User: The target is a cupin type-2 domain-containing protein: MTKSSPYFIRPETVSGFGFDWGQLTLTVGPEVNGAERFSGGIVDVAPGGGHARHNHPGAEEIILVMSGTGEQMVEDEDGNPVTQQVGAGCTIYVPESRFHSTLNTGDTPMQLFVVYSPAGPEQALRELPDFRLLPPGA

The starting nanobody, numbered sequentially along its chain, is: QVQLVESGGGLVQPGGSLRLSCAASRSLSDFFRVGWYRQAPGKERESVASHYRGGYIYYADSVKGRFTISRDNAKNTVYLQMNSLKPEDTAVYYCTTQDFWTGRYSWGQGTQVTVSS

Predicted structure:
């Protein structure tokens, strides 16, 4: 029951990357369904939690806010923070290697869908101090 | 840069209690997240508890209901109250902070907690 289709992936069938602030459920990528040019999945962010300033060397990222509200920062090409409040329907573009952060400023969970291109930058998250692997359906 | 100094570790019998303290050299309000990690011999470091600036608190499942993280901003001190201690809680406990704007982690030197009869 843990094996999913290469075309139709349900989040409860795949393992997740857990952190103190939430989780990333990777639904597309080399280890999930064989995709090579991008990877992606669902990010859940606890109220008041967030992912501090980081980047993905060599990769671009798309972030879609599916629900909730938050403060999203992306650094411009001069390294200056550009920050906006974001909510459902907002698309955020993170240029290659650019530092960014996400903070859930609401009192409900914030859910995002993220895409990394090329695939693979999510694997560096395994090195974070609060990383833990979550079983499917967790 | 911040200096973090843990204290309060020691030897305690199963079922006992200890309170760890972590004094920070800067205001705790400068940090998005403060927390406690532990590392037992031969095991990976694991997050025990985290306290976020906005009030969100995380506990590892293995310590829920037994441990309580708190902070006193006036004293720039983070605490970990550890009750109902078990031999499995034996580890070096580290205080940590994370700056939201830089993403940088800072770590204390660690304090040993040993739970043994």
């Amino acid at each position: 029951m843990t094996k999913s289709s290469p075309y139709f992936i349900r989040p409860e069938t795949v393992s997740g990357f857990g952190f103190d602030w939430g989780q990333l459920t990777l639904t597309v990528g080399p280890e999930v369904n064989g995709a090579e040019r991008f990877s992606g999945g669902i990010v859940d962010v606890a109220p008041g939690g967030g992912h501090a300033r980081h980047n993905h060397p060599g990769a671009e990222e798309i972030i879609l806010v599916m629900s909730g509200t938050g403060e999203q920062m992306v650094e411009d090409e001069d390294g200056n923070p550009v920050t906006q409040q974001v909510g459902a329907g907002c698309t955020i573009y993170v240029p290659e290697s650019r530092f960014h952060s996400t903070l859930n400023t609401g009192d409900t969970p914030m859910q995002l869908f993220v895409v990394y291109s090329p695939a693979g930058p999510e694997q560096a998250l395994r090195e974070l101090p609060d990383f833990r692997l979550l079983p499917p359906g967790a | 840069q911040v200096q973090l100094v843990e204290s309060g570790g020691g030897l305690v019998q199963p079922g006992g209690s200890l309170r760890l303290s972590c004094a920070a050299s800067r205001s705790l309000s400068d940090f998005f997240r403060v927390g406690w990690y532990r590392q037992a011999p031969g095991k990976e470091r694991e997050s025990v508890a985290s306290h976020y600036r906005g009030g969100y608190i995380y506990y590892a499942d293995s310590v829920k209901g037994r441990f309580t993280i708190s902070r006193d901003n006036a004293k720039n001190t983070v605490y970990l109250q550890m009750n109902s201690l078990k031999p499995e809680d034996t580890a070096v406990y580290y205080c940590t902070t994370q700056d939201f704007w830089t993403g940088r982690y800072s770590w204390g030197q660690g304090t040993q907690v040993t739970v043994s009869s």

All structures and changes in binding here come from computation, not measurement.

I only have budget for designs that improve binding. Binder S50, in CDR2, hydrogen-bonds to and rests against target D20. Does S50K qualify?

Model: It doesn't; predicted binding falls sharply. No reliable pose emerges. Lysine could pair with aspartate, but is probably too long for this space.

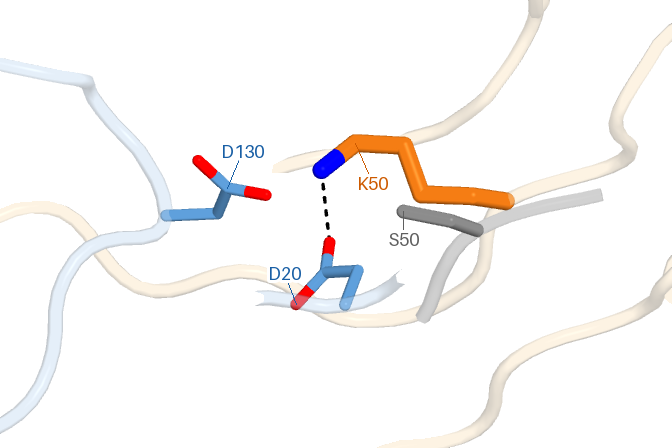
S50K near target D20 and D130, with the old side chain gray, the new one orange and target residues blue. Dashes in these pictures mark polar contacts in a single prediction; the discussion ignores those that don't recur across predictions.

User: Binder Y58, in CDR2, lies against target D20 and R132 and hydrogen-bonds to R132. Does Y58H favour binding or disfavour it?

Model: The prediction disfavours it. Histidine hydrogen-bonds to both residues but stops packing against R132, suggesting that ring coverage matters more than an extra bond.

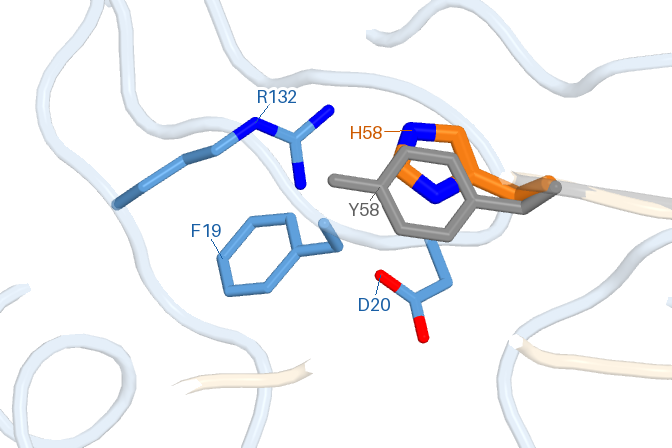
Y58H beside target F19, D20 and R132.

User: Binder R104, in CDR3, has no consistent target contact. Would R104D loosen the grip?

Model: No, the predicted grip tightens, and R104D enters the parent sequence. Aspartate makes no consistent contact either, so any effect is presumably indirect, through charge or loop shape.

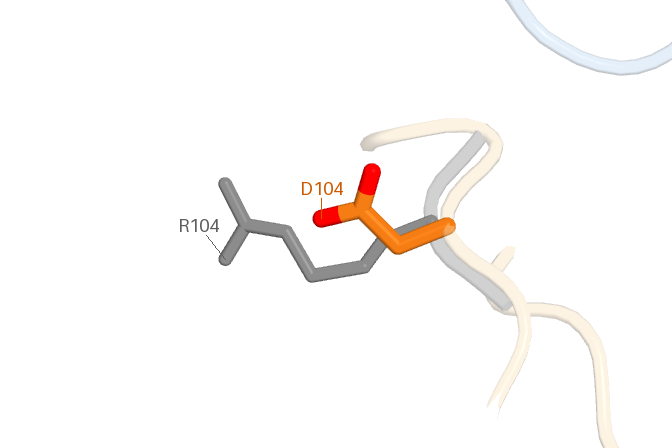
R104D, with no target residue close enough to draw.

User: Binder Y52, in CDR2, sits against target D20, W21 and G49 and hydrogen-bonds to W21's backbone. Should I anticipate weaker binding from Y52S?

Model: Yes, much weaker binding is anticipated. Serine only grazes target G48 and G49. Despite new contacts elsewhere, binder R33 and Y56 lose their bonds to target D20. The large ring probably fills space that serine leaves empty.

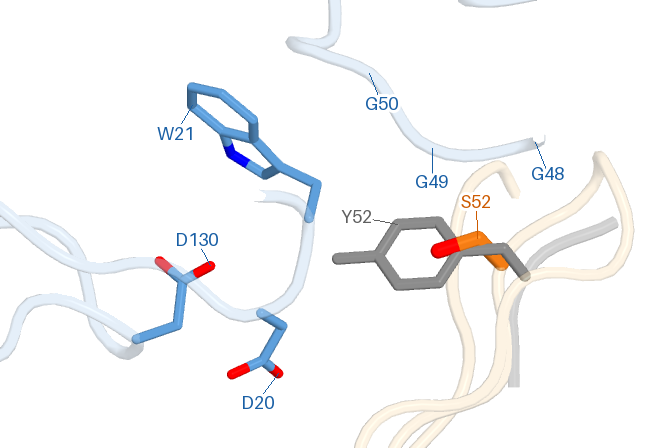
Y52S among target D20, W21, G48 and G49.

User: Binder T102, in CDR3, just brushes target R53. Does T102N make a better or a worse binder?

Model: A worse one, as predicted. Asparagine brushes R53 too, so the contacts don't explain the decline.

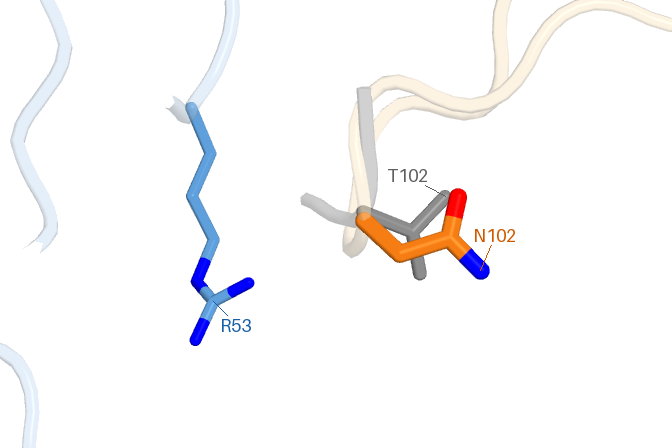
T102N near target R53.

User: Binder Y58 still packs against target D20 and R132 and bonds to R132. With R104D present, would Y58H hurt the grip?

Model: Yes, it is again predicted to weaken binding. Histidine bonds to both but packs only against D20, so the smaller, more polar ring seems a poorer fit.

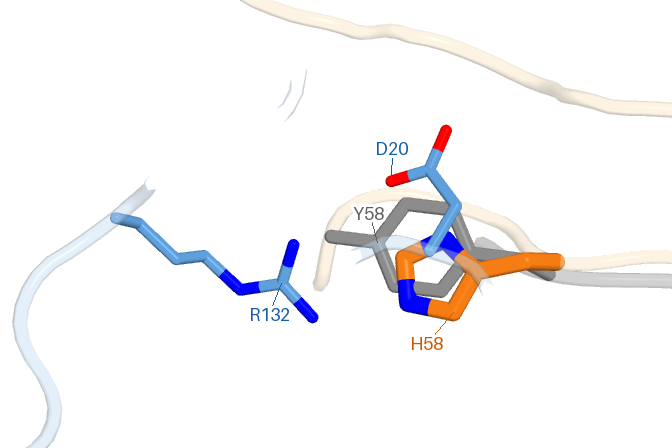
Y58H beside target D20 and R132.

User: Binder G54, in CDR2, grazes target G48, and binder T102 grazes target R53. Does G54N with T102P qualify as an improvement?

Model: It doesn't; computed binding drops steeply. N54 settles against target G48, P102 still grazes R53, and binder F100 and W101 gain packing on target L103 and R53, respectively. Removing glycine or adding proline could strain a loop, but neither substitution can be singled out.

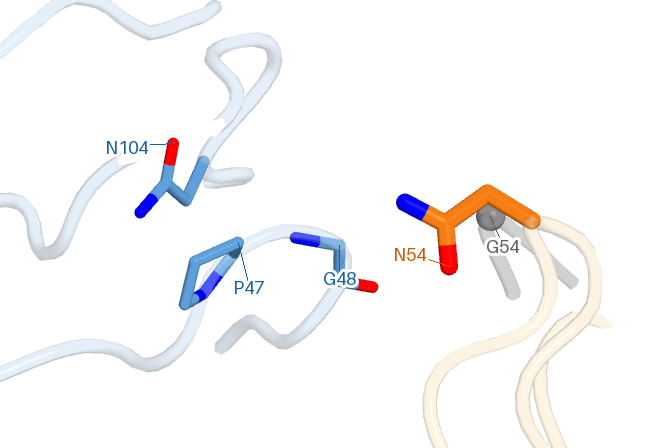
G54N near target P47, G48 and N104.

User: Binder Q98, in CDR3, lightly touches target A52. Is Q98E favourable or unfavourable?

Model: Favourable in the prediction, so it joins R104D in the parent sequence. Glutamate touches A52 just as lightly, but binder R33 gains a salt bridge to target D130. The new charge may help position that arginine.

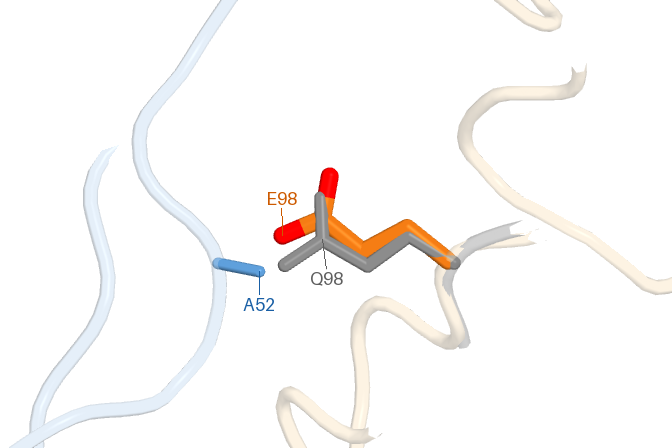
Q98E near target A52.

User: Binder Y105, in CDR3, rests on target P129. Would the Y105E design lose grip?

Model: Yes, its modelled grip loosens greatly. Glutamate still reaches P129, but binder R33 loses its salt bridges to target D20 and D130. An aromatic ring likely suits proline better, and an acid near D130 may be repelled.

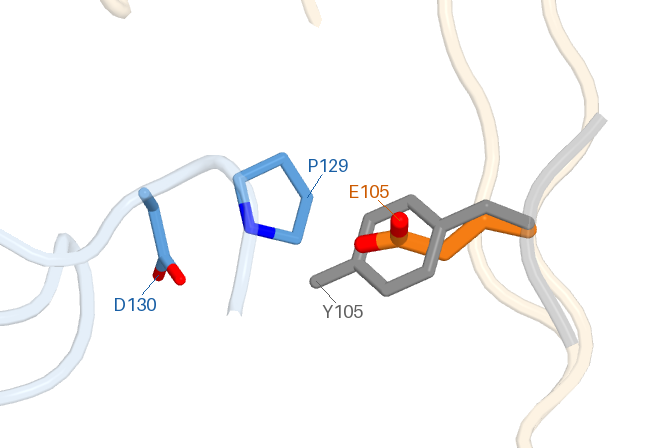
Y105E beside target P129 and D130.

User: Would you expect weaker binding if that same tyrosine on target P129 is replaced through Y105D?

Model: Yes, far weaker binding is expected. Aspartate holds no consistent contact, both of binder R33's salt bridges go, and binder S50 stops packing against target D20. Both acids seem poor replacements for the ring.

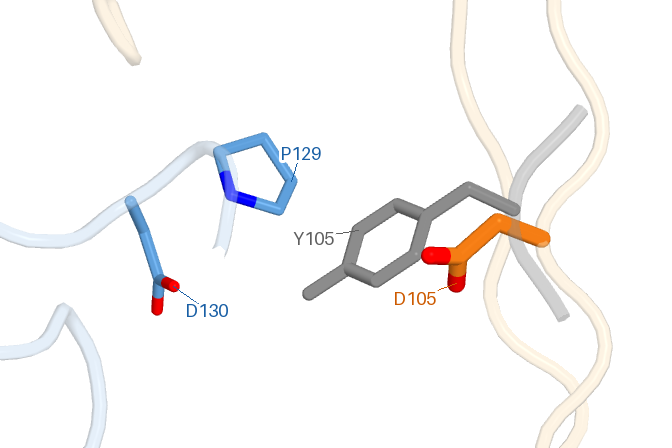
Y105D near target P129 and D130.

User: Binder Y58 lies against target D20 and R132, bonding to R132. Binder F100, in CDR3, packs against target A52, S101 and L103 and shares a backbone hydrogen bond with target R53. Is Y58F with F100Q a better or a worse binder?

Model: A better one by prediction, and both substitutions enter the parent sequence. F58 keeps the packing without the hydrogen bond, while Q100 has no lasting contact. Binder R53 gains a salt bridge to target E71, binder F32 meets target H51, and binder G54 bonds backbone to backbone with target G48. Binder R33's bridge to target D130 goes, as do bonds from binder Y52 and Y56 to the target backbone. The interface may be settling into a better fit, though neither substitution can claim the credit alone.

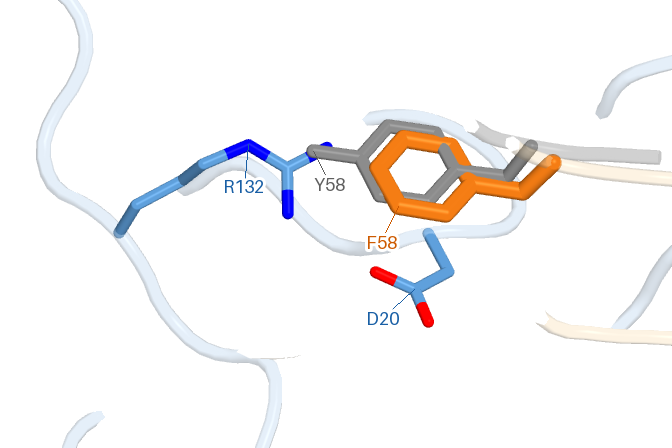
Y58F beside target D20 and R132.

User: Binder G103, in CDR3, skims target A52 and R53. Would G103D hurt the grip?

Model: No, predicted binding holds about steady, and the parent sequence keeps glycine. Aspartate meets target F99. Binder W101 picks up target P81 and a backbone hydrogen bond to target R53, while binder T102 loses such a bond and binder Y56 leaves target W21. These changes may cancel out.

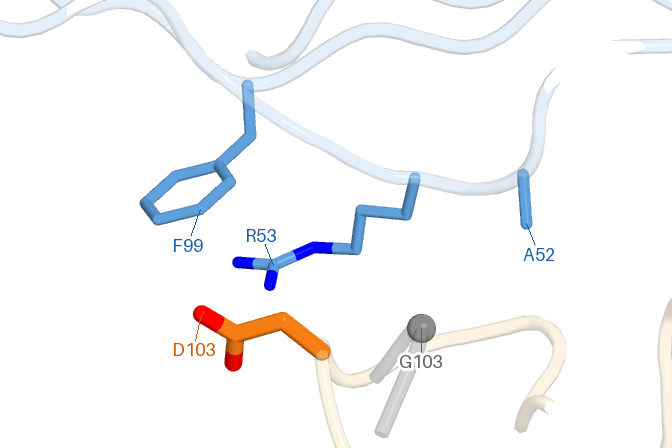
G103D near target A52, R53 and F99.

User: Binder R53, in CDR2, forms a salt bridge with target E71 and leans on target L103. Does R53M earn a place in my budget?

Model: It doesn't; computed binding is roughly flat, so arginine stays. Methionine keeps the L103 contact without the bridge. Either the bridge adds little or hydrophobic packing makes up for it.

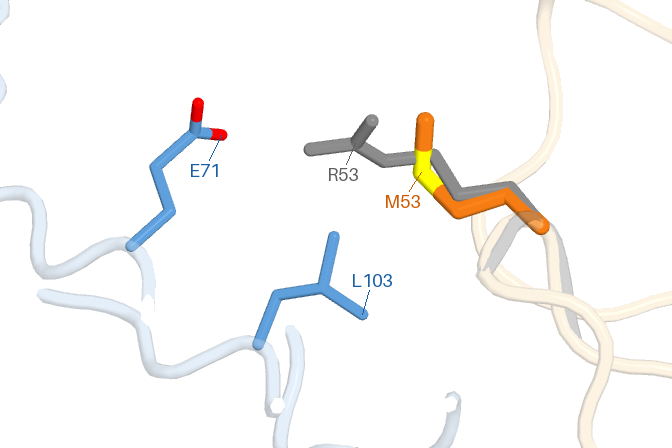
R53M beside target E71 and L103.

User: Binder F32, in CDR1, covers target G50, H51, A52 and L103. Binder Y56, in CDR2, covers target W21, A46, G48 and G49, with a backbone bond to G48. Does F32Y with Y56S favour binding?

Model: The prediction strongly disfavours it. Y32 keeps its packing and adds hydrogen bonds to the backbone of target H51 and T102. S56 retains G48 and bonds to target P47's backbone, but gives up W21, A46 and G49. Binder T102 also loses its bond to target R53. Removing the ring at 56 is a plausible cause, but the two substitutions aren't separated.

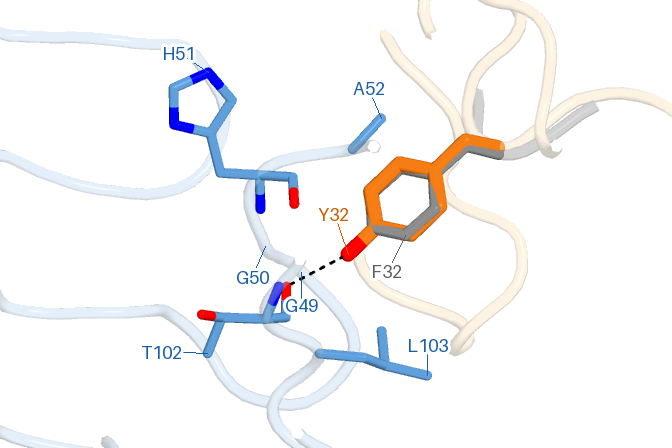
F32Y among target G50, H51, A52, T102 and L103.

User: Binder G55, in CDR2, scarcely touches target G48. Would G55W loosen the grip?

Model: Yes, drastically in the prediction, with no dependable pose. Tryptophan may crowd the target or distort a turn that needs glycine.

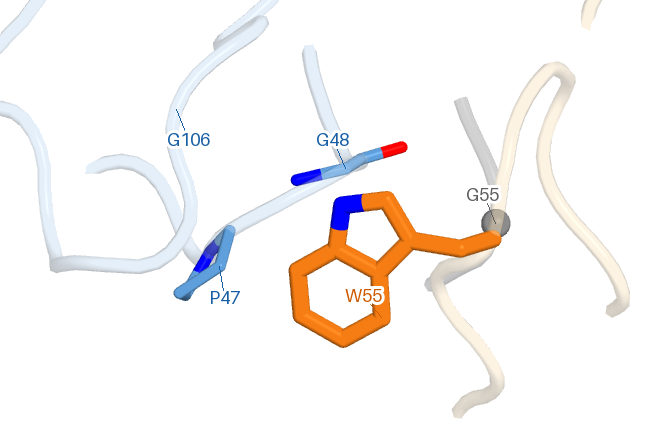
G55W laid onto the earlier design's pose, near target P47, G48 and G106.

User: Binder F32 lies across target G50, H51, A52 and L103. Should I anticipate weaker binding from F32Q?

Model: Yes, much weaker binding is anticipated. Glutamine bonds to G50's backbone and touches A52, but leaves H51 and L103, while hydrogen bonds from binder Y56, W101 and T102 rearrange. A polar bond apparently cannot replace the ring's broad contact.

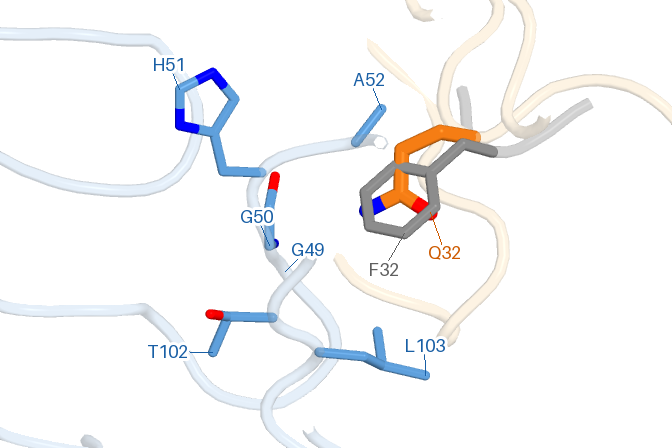
F32Q among target G50, H51, A52 and L103.

User: Binder S50 hydrogen-bonds to target D20, and binder Y52 rests on target D20, W21 and G49. Is S50D with Y52L better or worse?

Model: Far worse by prediction, and no trustworthy pose is found. Aspartate could repel D20, and leucine lacks tyrosine's flat ring; either or both might be responsible.

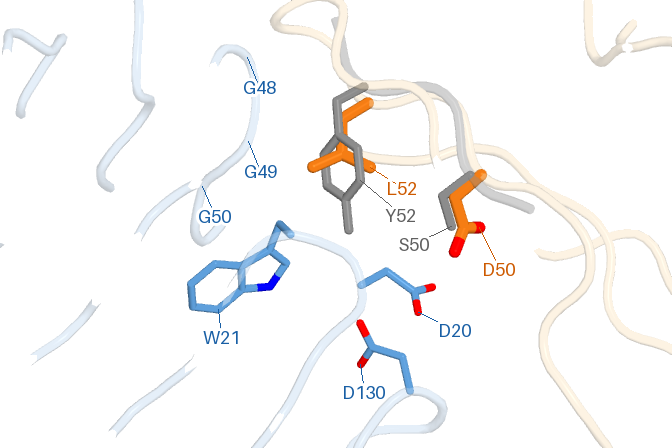
S50D and Y52L near target D20, W21 and G49.

User: Which design is best overall, and what does this target want?

Model: The best carries Y58F, Q98E, F100Q and R104D, and is predicted to bind far better than the start, with a confidently modelled interface: QVQLVESGGGLVQPGGSLRLSCAASRSLSDFFRVGWYRQAPGKERESVASHYRGGYIFYADSVKGRFTISRDNAKNTVYLQMNSLKPEDTAVYYCTTEDQWTGDYSWGQGTQVTVSS

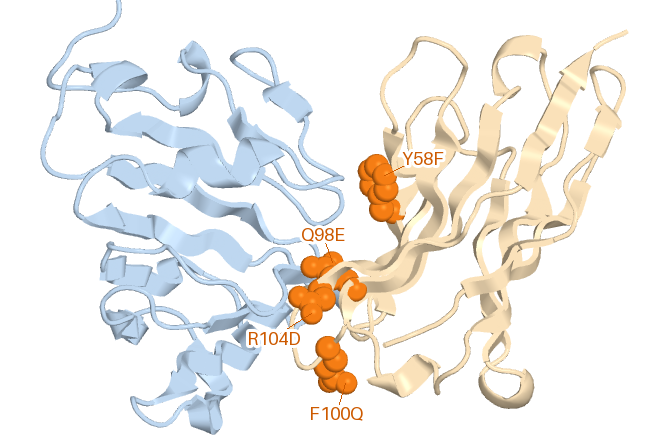
The final complex, with the target pale blue, the binder pale orange and side chains that differ from the start as orange spheres.

The predictions favor aromatic rings at binder 32, against target G50 to A52 and L103; at 52, against D20, W21 and G49; at 58, against D20 and R132; and at 105, against P129. Binder Y56 also covers target W21, A46, G48 and G49, though it is never changed alone. Framework Y37 and W107 add packing on target P129.

Target D20 takes hydrogen bonds from binder S47 and S50, and a small, neutral polar side chain appears best at 50. Binder 53 accepts arginine or methionine against target L103. In CDR3, the predictions favor threonine at 102 and acids at 98 and 104, where there is little or no direct contact.

They argue against acids at binder 105, lysine at 50 and bulk at 55, and against trading broad ring contacts for smaller polar side chains at 32, 52 or 58, even when those add hydrogen bonds.